# Shaping a minibinder against a Methyloversatilis globin

The target is a bacterial-like globin family protein from Methyloversatilis.

Target sequence: MTSGATRPPSMFQQIGGEAPLRRLVNAFYDIVETHPDGAPVHALHQHGFGVAHLREAQFEFLCGFLGGPRYYAERMGHANLRQMHAHVAISQEEIVSWLRCMVHAIEATDIPMDVAPKLMQHLTRAAEALKNRP

Starting binder sequence: MDDYEKRKKADQFFESFDQLFTYFKKQIKSLKKTDPEAFKELKELFKELMRKLFLRFMRYMIDNGDNYLDDFDEFHDFYKEIEDLFEEVQQ

This is the structural model for those sequences.
Amino acid sequence: MTSGATRPPSMFQQIGGEAPLRRLVNAFYDIVETHPDGAPVHALHQHGFGVAHLREAQFEFLCGFLGGPRYYAERMGHANLRQMHAHVAISQEEIVSWLRCMVHAIEATDIPMDVAPKLMQHLTRAAEALKNRP
Amino acid sequence: MDDYEKRKKADQFFESFDQLFTYFKKQIKSLKKTDPEAFKELKELFKELMRKLFLRFMRYMIDNGDNYLDDFDEFHDFYKEIEDLFEEVQQ
């Protein structure tokens, strides 16, 4: 029986929209700042610039990245991940750190298991695209 | 560890899923009619078990420098196959 939908829901819709995504992003940043696995990412945040607005910026970006509202692109004029990180040295160490923190954040929040593997697949693909050092 | 050894370990991990599938399939068939409360508890146990296995598998992949994007699909398909057994689509 069809419901009238003509295409599959976005990952943004599958995780439940803005509220669950905001909880995930907040958990992620809490982990980056406090958990040993987050130390390489935390160091990048401190060396680059202040961290006060990073939670909102990452939330805005991930909304659009996962198929929801494109808040970051509307505010910044683009959402190019490599351009956003052009001045930051990103090695495998930082990518691993980022992914470990995201796994912890998924564990700490209520992201359903019927979407968590696909969410991590999308995030892993994006993170790997940012490597610009050995 | 080279890519062959990493792939072999990932395959061995997923081989264990066949045993888990057989176990859940047997329990689901046994409990659905005979003990509805135990059936409900098994479903919740399955969800918690799969959550922990996913997190451990992700940690393994990340720690070993592997990027097996297709393995996310295999994990998801395994989860959905057992979830479908619990939900029974022949209603």

All structures and binding effects described here come from computed predictions, and none has been measured.

## The two contact helices

What does L55H/M58F mean for predicted binding: keep or toss? On binder helix 2, Leu55 rests against target Val103 and Glu107, and Met58 against target Val103 and Met120.

Either would do, as predicted binding is about the same. The starting design stays as the template, the best design so far. His55 keeps the old contacts and hydrogen-bonds to target His104, while Phe58 adds target Pro117. These extra contacts bring no evident benefit.

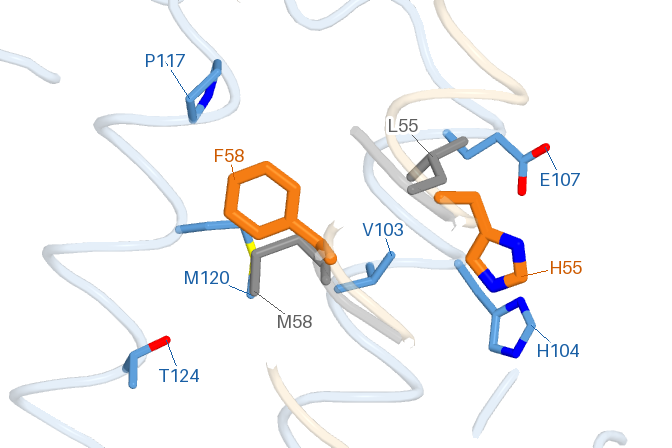
L55H/M58F beside target Val103, His104, Glu107, Pro117 and Met120, with old side chains in gray, new ones in orange and target residues in blue. In every panel, a dashed line is a polar contact in that particular model; the text follows the consensus of the predictions, so the two can differ.

How should R51K/N67E rank against the template? Binder Arg51, on helix 2, hydrogen-bonds to the target backbone at Ile106, Glu107, Thr109 and Ile111, and touches Glu107 and Met113. Binder Asn67 sits in a loop with no lasting target contact.

The two rank level in predicted binding, so the template stays. Lys51 keeps the backbone bonds except the one to Glu107, and Glu67 finds no steady partner. Lysine's amino group can probably serve backbone carbonyls much as arginine does.

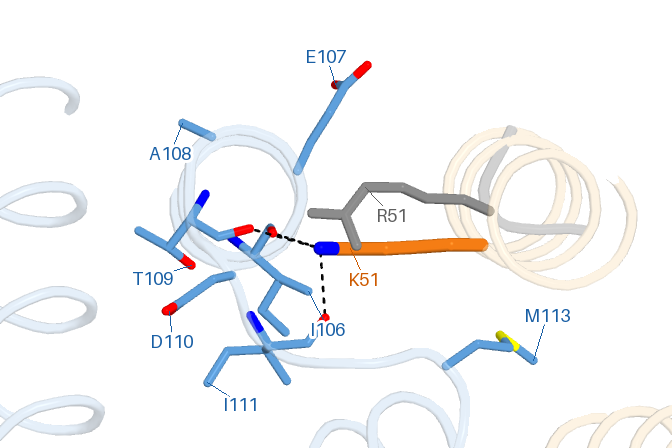
R51K beside the target stretch from Ile106 to Met113.

Is I62L/N67E expected to make the binder hold on better? Binder Ile62, on helix 2, touches target Val96 and Leu99, while the loop residue Asn67 has no regular partner.

No, modelled binding stays about the same, and neither mutation is kept. Leu62 retains Leu99 and trades Val96 for target Arg100, and Glu67 again stays free. The differently branched side chain seems to exchange one contact for a comparable one.

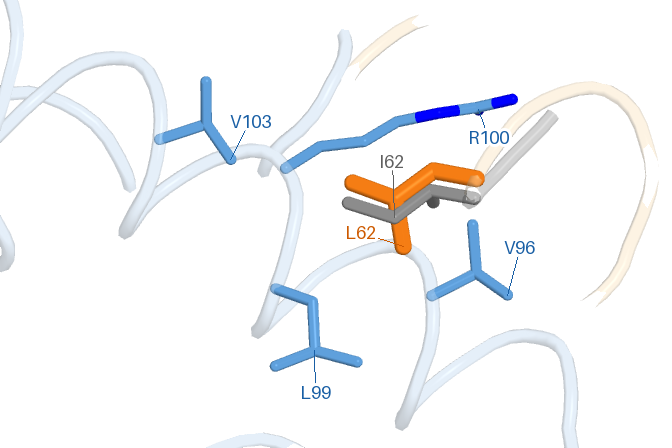
I62L among target Val96, Leu99, Arg100 and Val103.

Is N67R/L69E predicted to bind more tightly or more loosely than the template? Binder Asn67 is unengaged, while Leu69, on helix 3, lies against target Gln121 and Thr124 and bonds to Gln121 through its own backbone.

Neither: it is predicted to bind about as well, and the template stands. Arg67 reaches target Glu128. Glu69 keeps the backbone bond and replaces leucine's packing with a salt bridge to target Arg125. The gains may simply offset the lost nonpolar contact.

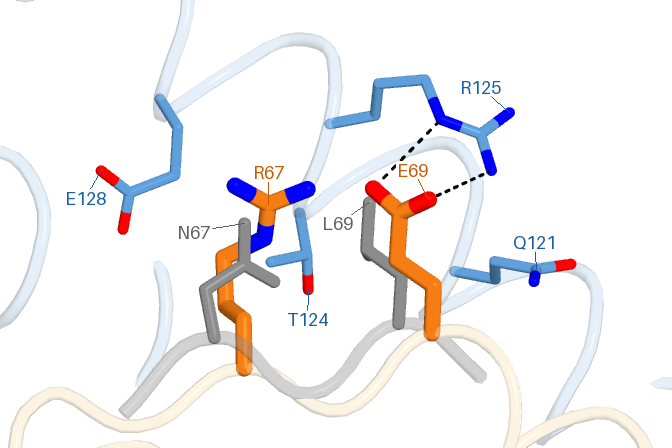
N67R/L69E beside target Gln121, Thr124, Arg125 and Glu128.

Should F54L be avoided? The ring of binder Phe54, on helix 2, covers target Met113, Ala116, Pro117 and Met120.

Not necessarily: on this template the prediction is neutral, and the mutation is not adopted. Leu54 reaches only Met113 and Pro117, but binder Met58 picks up target Ala116 and Pro117, which may compensate for the smaller side chain.

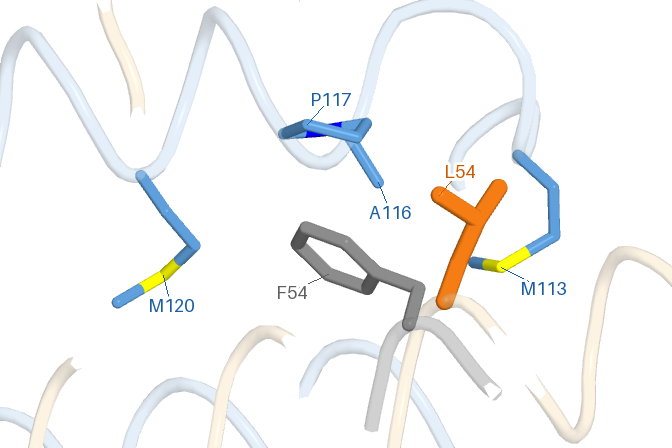
F54L against target Met113, Ala116, Pro117 and Met120.

What verdict describes the computed effect of F72N/Y79T on binding? On binder helix 3, Phe72 lies on target Pro117, Met120 and Gln121, and Tyr79 on target Met113 and Asp114.

Decline, and the predicted drop is large, so both mutations are discarded. No reliable bound arrangement emerges from which to read new contacts. Replacing two rings with small polar groups probably strips away too much packing, though this step cannot apportion the loss.

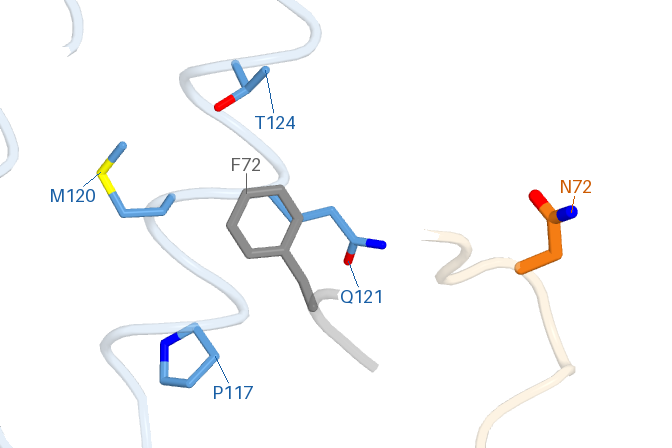
F72N laid onto the template's pose, near target Pro117, Met120, Gln121 and Thr124.

## Along binder helix 2 and its neighbors

Is M58L one to keep or to toss? Binder Met58 sits against the nonpolar side chains of target Val103 and Met120.

Keep it: predicted binding improves, and this variant becomes the template. Leu58 touches the same target residues, so the contacts alone do not explain the gain. Leucine is less flexible than methionine and may give up less freedom on binding.

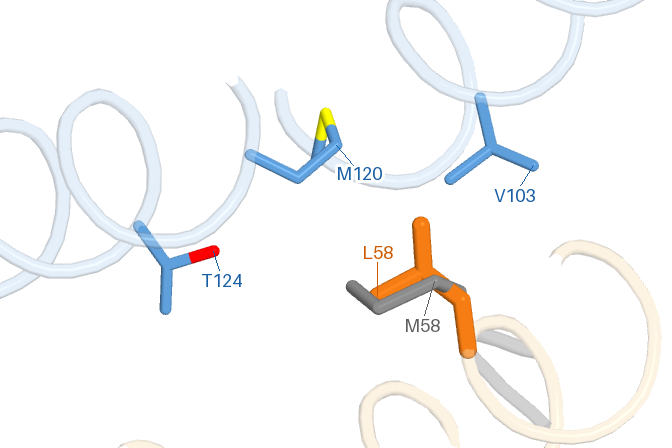
M58L beside target Val103, Met120 and Thr124.

Where does R51K/K80M rank against this new template? Binder Arg51 now bonds to the target backbone at Ile106, Thr109 and Ile111, while binder Lys80, on helix 3, makes no sustained contact.

It ranks above the template in predicted binding, and both mutations carry forward. Lys51 bonds to the backbone of target Ile106 and Thr109 and leans on Glu107 and Met113, while Met80 gains a contact with target Asp114. That added packing may help, since R51K brings no gain when paired with N67E, but neither mutation is tested alone.

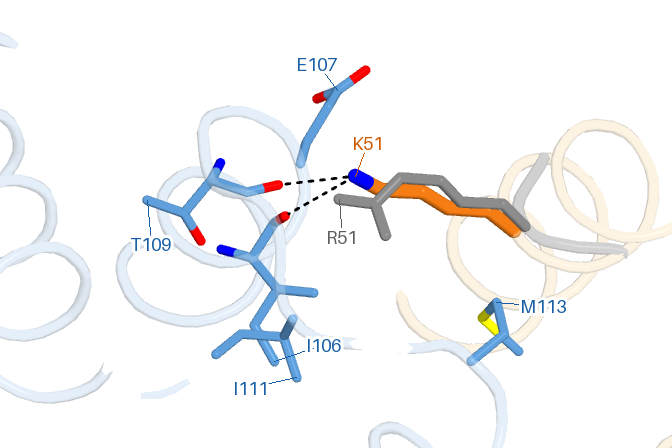
R51K beside target Ile106, Glu107, Thr109, Ile111 and Met113.

Does F54L/I62L strengthen modelled binding? Binder Phe54 still spans target Met113, Ala116, Pro117 and Met120, and binder Ile62 meets target Val96 and Leu99.

No, it is predicted to bind far worse, with no dependable placement on the target, and it is dropped. Both mutations appear in neutral variants of the starting design, so context seems to matter. Perhaps Leu58 cannot cover for a smaller residue at binder position 54 as Met58 can.

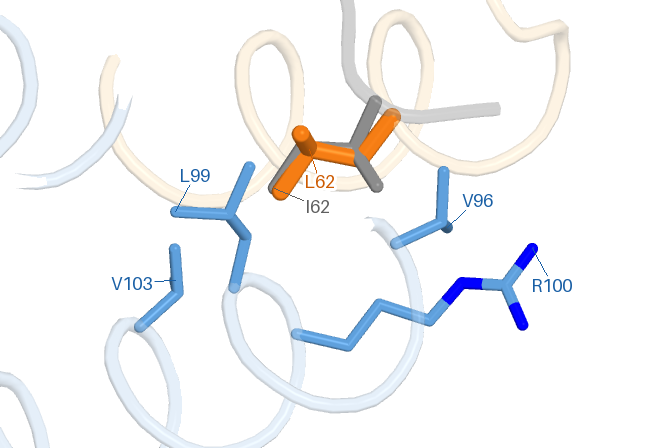
I62L near target Val96, Leu99, Arg100 and Val103.

Is computed binding tighter or looser with K51R/F54L? Binder Lys51 holds the target backbone at Ile106 and Thr109, and binder Phe54 fills the nearby patch from target Met113 to Met120.

It is much looser in the prediction, so the template stays. Arg51 bonds to the backbone of target Glu107 and Thr109, and Leu54 loses target Ala116 and Met120. Binder Arg59 also trades its salt bridge with target Glu107 for one with target Asp37, landing near the like-charged target Arg100. Thinner packing and repulsion could both contribute.

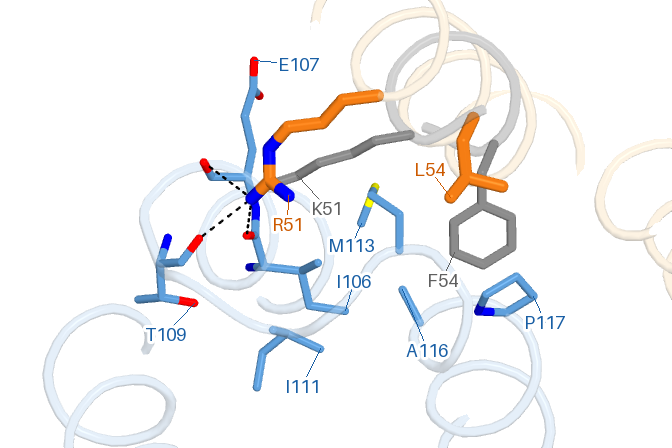
K51R/F54L beside target Glu107, Thr109, Met113, Ala116 and Pro117.

Is K51A a mutation to avoid? Besides its hydrogen bonds to the target backbone, binder Lys51 lays its chain along target Glu107 and Met113.

Yes, computed binding drops sharply, and lysine stays. The variant has no trustworthy bound structure. Alanine's methyl group can neither span the gap nor donate a hydrogen bond, which suggests that a long, positively charged donor anchors the binder here.

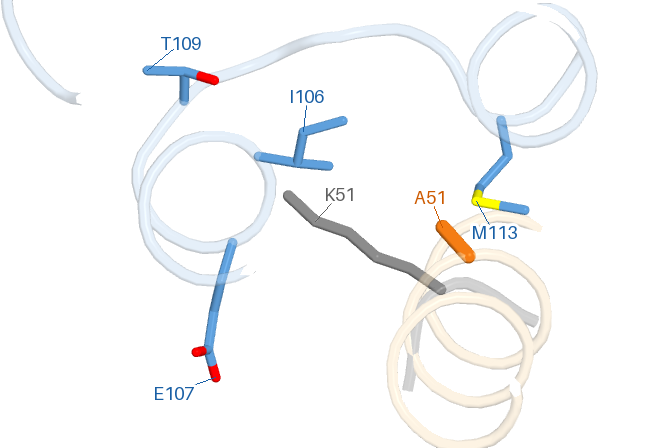
K51A laid onto the template's pose, near target Ile106, Glu107, Thr109 and Met113.

What follows from I62F/Y79F? Binder Ile62 contacts target Val96 and Leu99, while at the other end of the interface binder Tyr79 contacts target Met113 and Asp114.

Decline, a steep one in predicted binding, and the pair is rejected. The complex is too uncertain to assign contacts. A ring may be too bulky at binder position 62, or the hydroxyl of Tyr79 may matter; this step cannot separate the two.

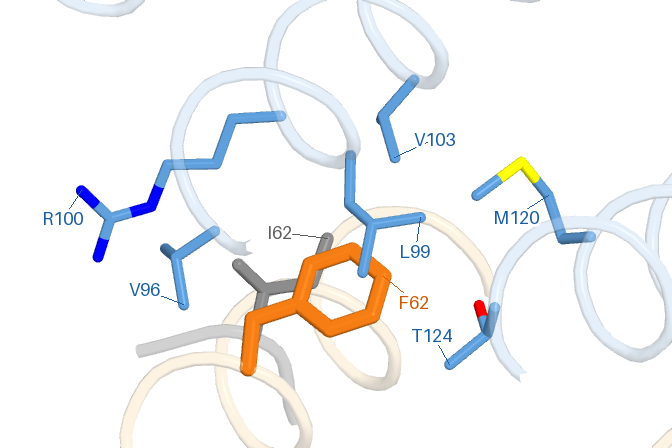
I62F among target Val96, Leu99, Arg100, Val103 and Met120.

## Binder helix 3 and the surface around target Pro117

Keep or toss F72L/Y79T? Binder Phe72 now touches target Pro117, Met120, Gln121 and Thr124, and binder Tyr79 covers target Met113 and Asp114.

Toss it, because predicted binding worsens. Leu72 loses Thr124, Thr79 keeps tyrosine's partners, and binder Phe54 slips off target Met120. The two smaller side chains probably bury less surface, even where their partners stay the same.

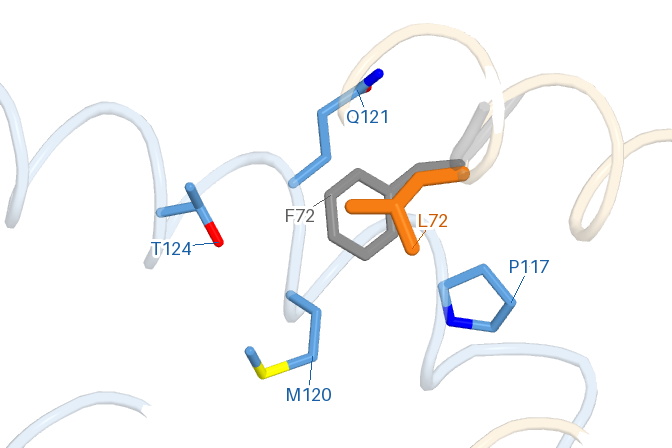
F72L beside target Pro117, Met120, Gln121 and Thr124.

How does F54A/L69E rank against the template? Binder Phe54 rests on target Met113, Ala116, Pro117 and Met120. Binder Leu69 touches target Thr124 and Arg125, with its backbone bonded to Gln121.

It ranks far below in predicted binding and is set aside, with no convincing bound structure. L69E is tolerated alongside N67R in the starting design, so suspicion falls on the loss of the Phe54 ring, though the pair does not prove it.

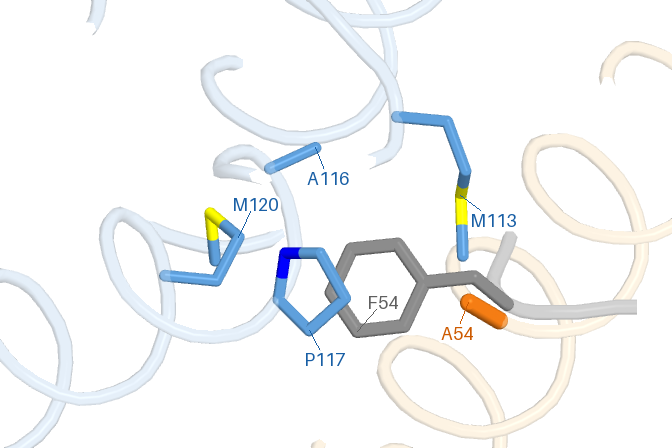
F54A against target Met113, Ala116, Pro117 and Met120.

Does H76D improve predicted binding? Binder His76, on helix 3, hydrogen-bonds to the backbone of target Asp114 and lies against target Lys118.

No, modelled binding is far worse, and histidine stays. Asp76 forms a salt bridge with Lys118 but loses the backbone bond, and binder Arg59 again leaves target Glu107. A charged aspartate cannot donate to a backbone carbonyl, and the new ion pair is apparently a poor substitute.

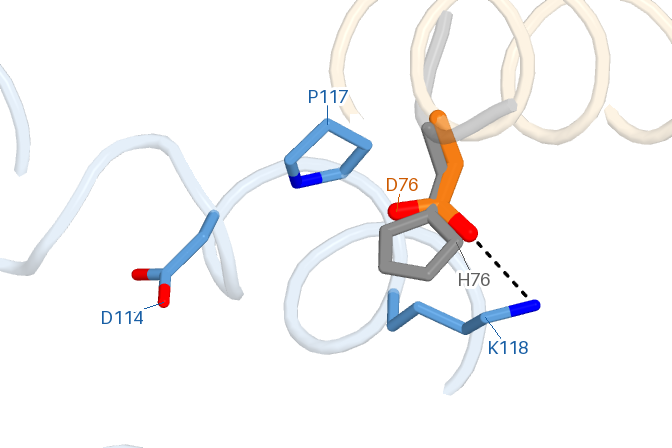
H76D beside target Asp114, Pro117 and Lys118.

Is H76Y expected to grip the target more tightly or more loosely? It replaces the same binder histidine, which links the target's Asp114 backbone and Lys118.

Far more loosely, the prediction says, so the template is unchanged. Tyr76 lies on target Pro117 and Lys118 without bonding to Asp114, and binder Leu69 loses its bond to target Gln121. Both replacements forfeit the Asp114 bond, suggesting that histidine's size and donor geometry suit this spot.

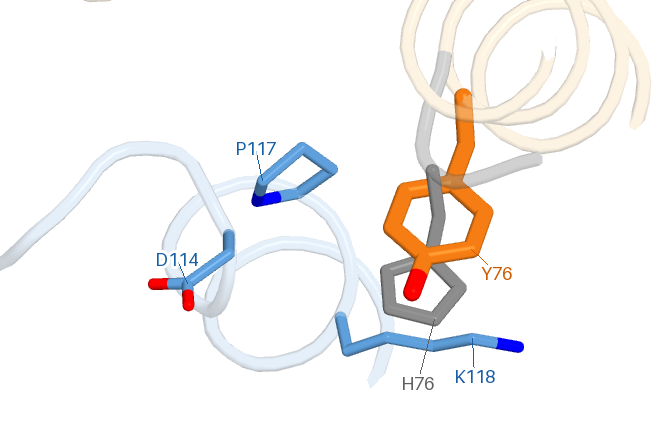
H76Y beside target Asp114, Pro117 and Lys118.

Should L55I/F72L be avoided? In the template, binder Leu55 touches target Ile106 and Glu107, and binder Phe72 touches target Pro117, Met120, Gln121 and Thr124.

No, it boosts predicted binding and becomes the template. Ile55 sits on target Val103 and Glu107, and Leu72 keeps all the old partners but Thr124. New hydrogen bonds join binder Arg59 to target His104 and binder Tyr68 to target Thr124, so the helices may seat better together. The contrast with F72L/Y79T suggests that the accompanying mutation matters, but neither change here can take sole credit.

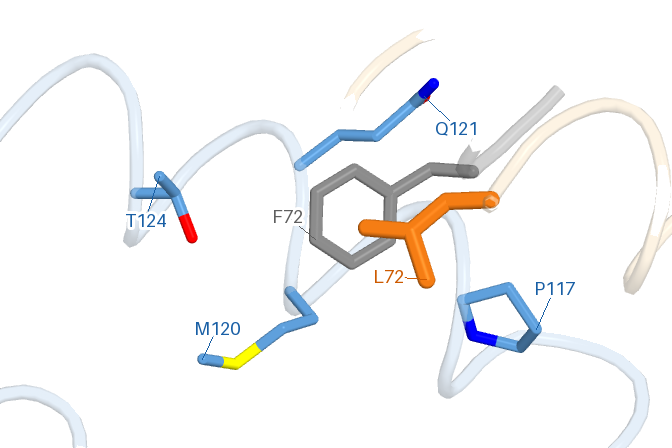
F72L among target Pro117, Met120, Gln121 and Thr124.

## The whole interface

The best design overall carries R51K/L55I/M58L/F72L/K80M and is predicted to bind far better than the starting design.

Final binder sequence: MDDYEKRKKADQFFESFDQLFTYFKKQIKSLKKTDPEAFKELKELFKELMKKLFIRFLRYMIDNGDNYLDDLDEFHDFYMEIEDLFEEVQQ

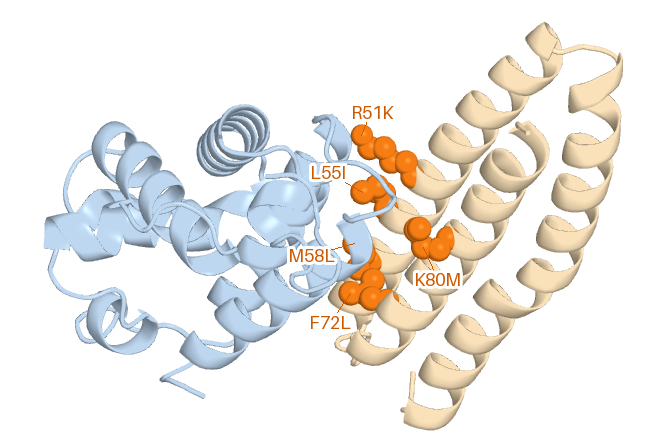
The final complex, with the target in pale blue, the binder in pale orange and the side chains that differ from the start as orange spheres.

The predictions favor a nonpolar center, with binder Phe54, Ile55, Leu58 and Leu72 covering target Val103, Met113, Ala116, Pro117 and Met120. Fit seems to count for more than bulk: leucine beats methionine at binder position 58 and serves at 72 alongside Ile55, while position 54 is safest with its ring. Binder Ile62 and Leu69 extend the packing at one end, and Tyr79 and Met80 at the other.

They also favor side chains that hydrogen-bond to the target backbone: a long, positive residue at binder position 51, lysine in the best design, and histidine at 76. Around these, the final model pairs binder Arg59, Asp63 and Asp73 with target Glu107, Arg100 and Lys118 respectively, although no step mutates those salt bridges directly.

On the binder, the predictions argue against alanine at 51 and against aspartate or tyrosine at 76. With less certainty, because the mutations come in pairs, they also disfavor shrinking Phe54 once Leu58 is present, shrinking positions 72 and 79 together, and combining Phe62 with Phe79.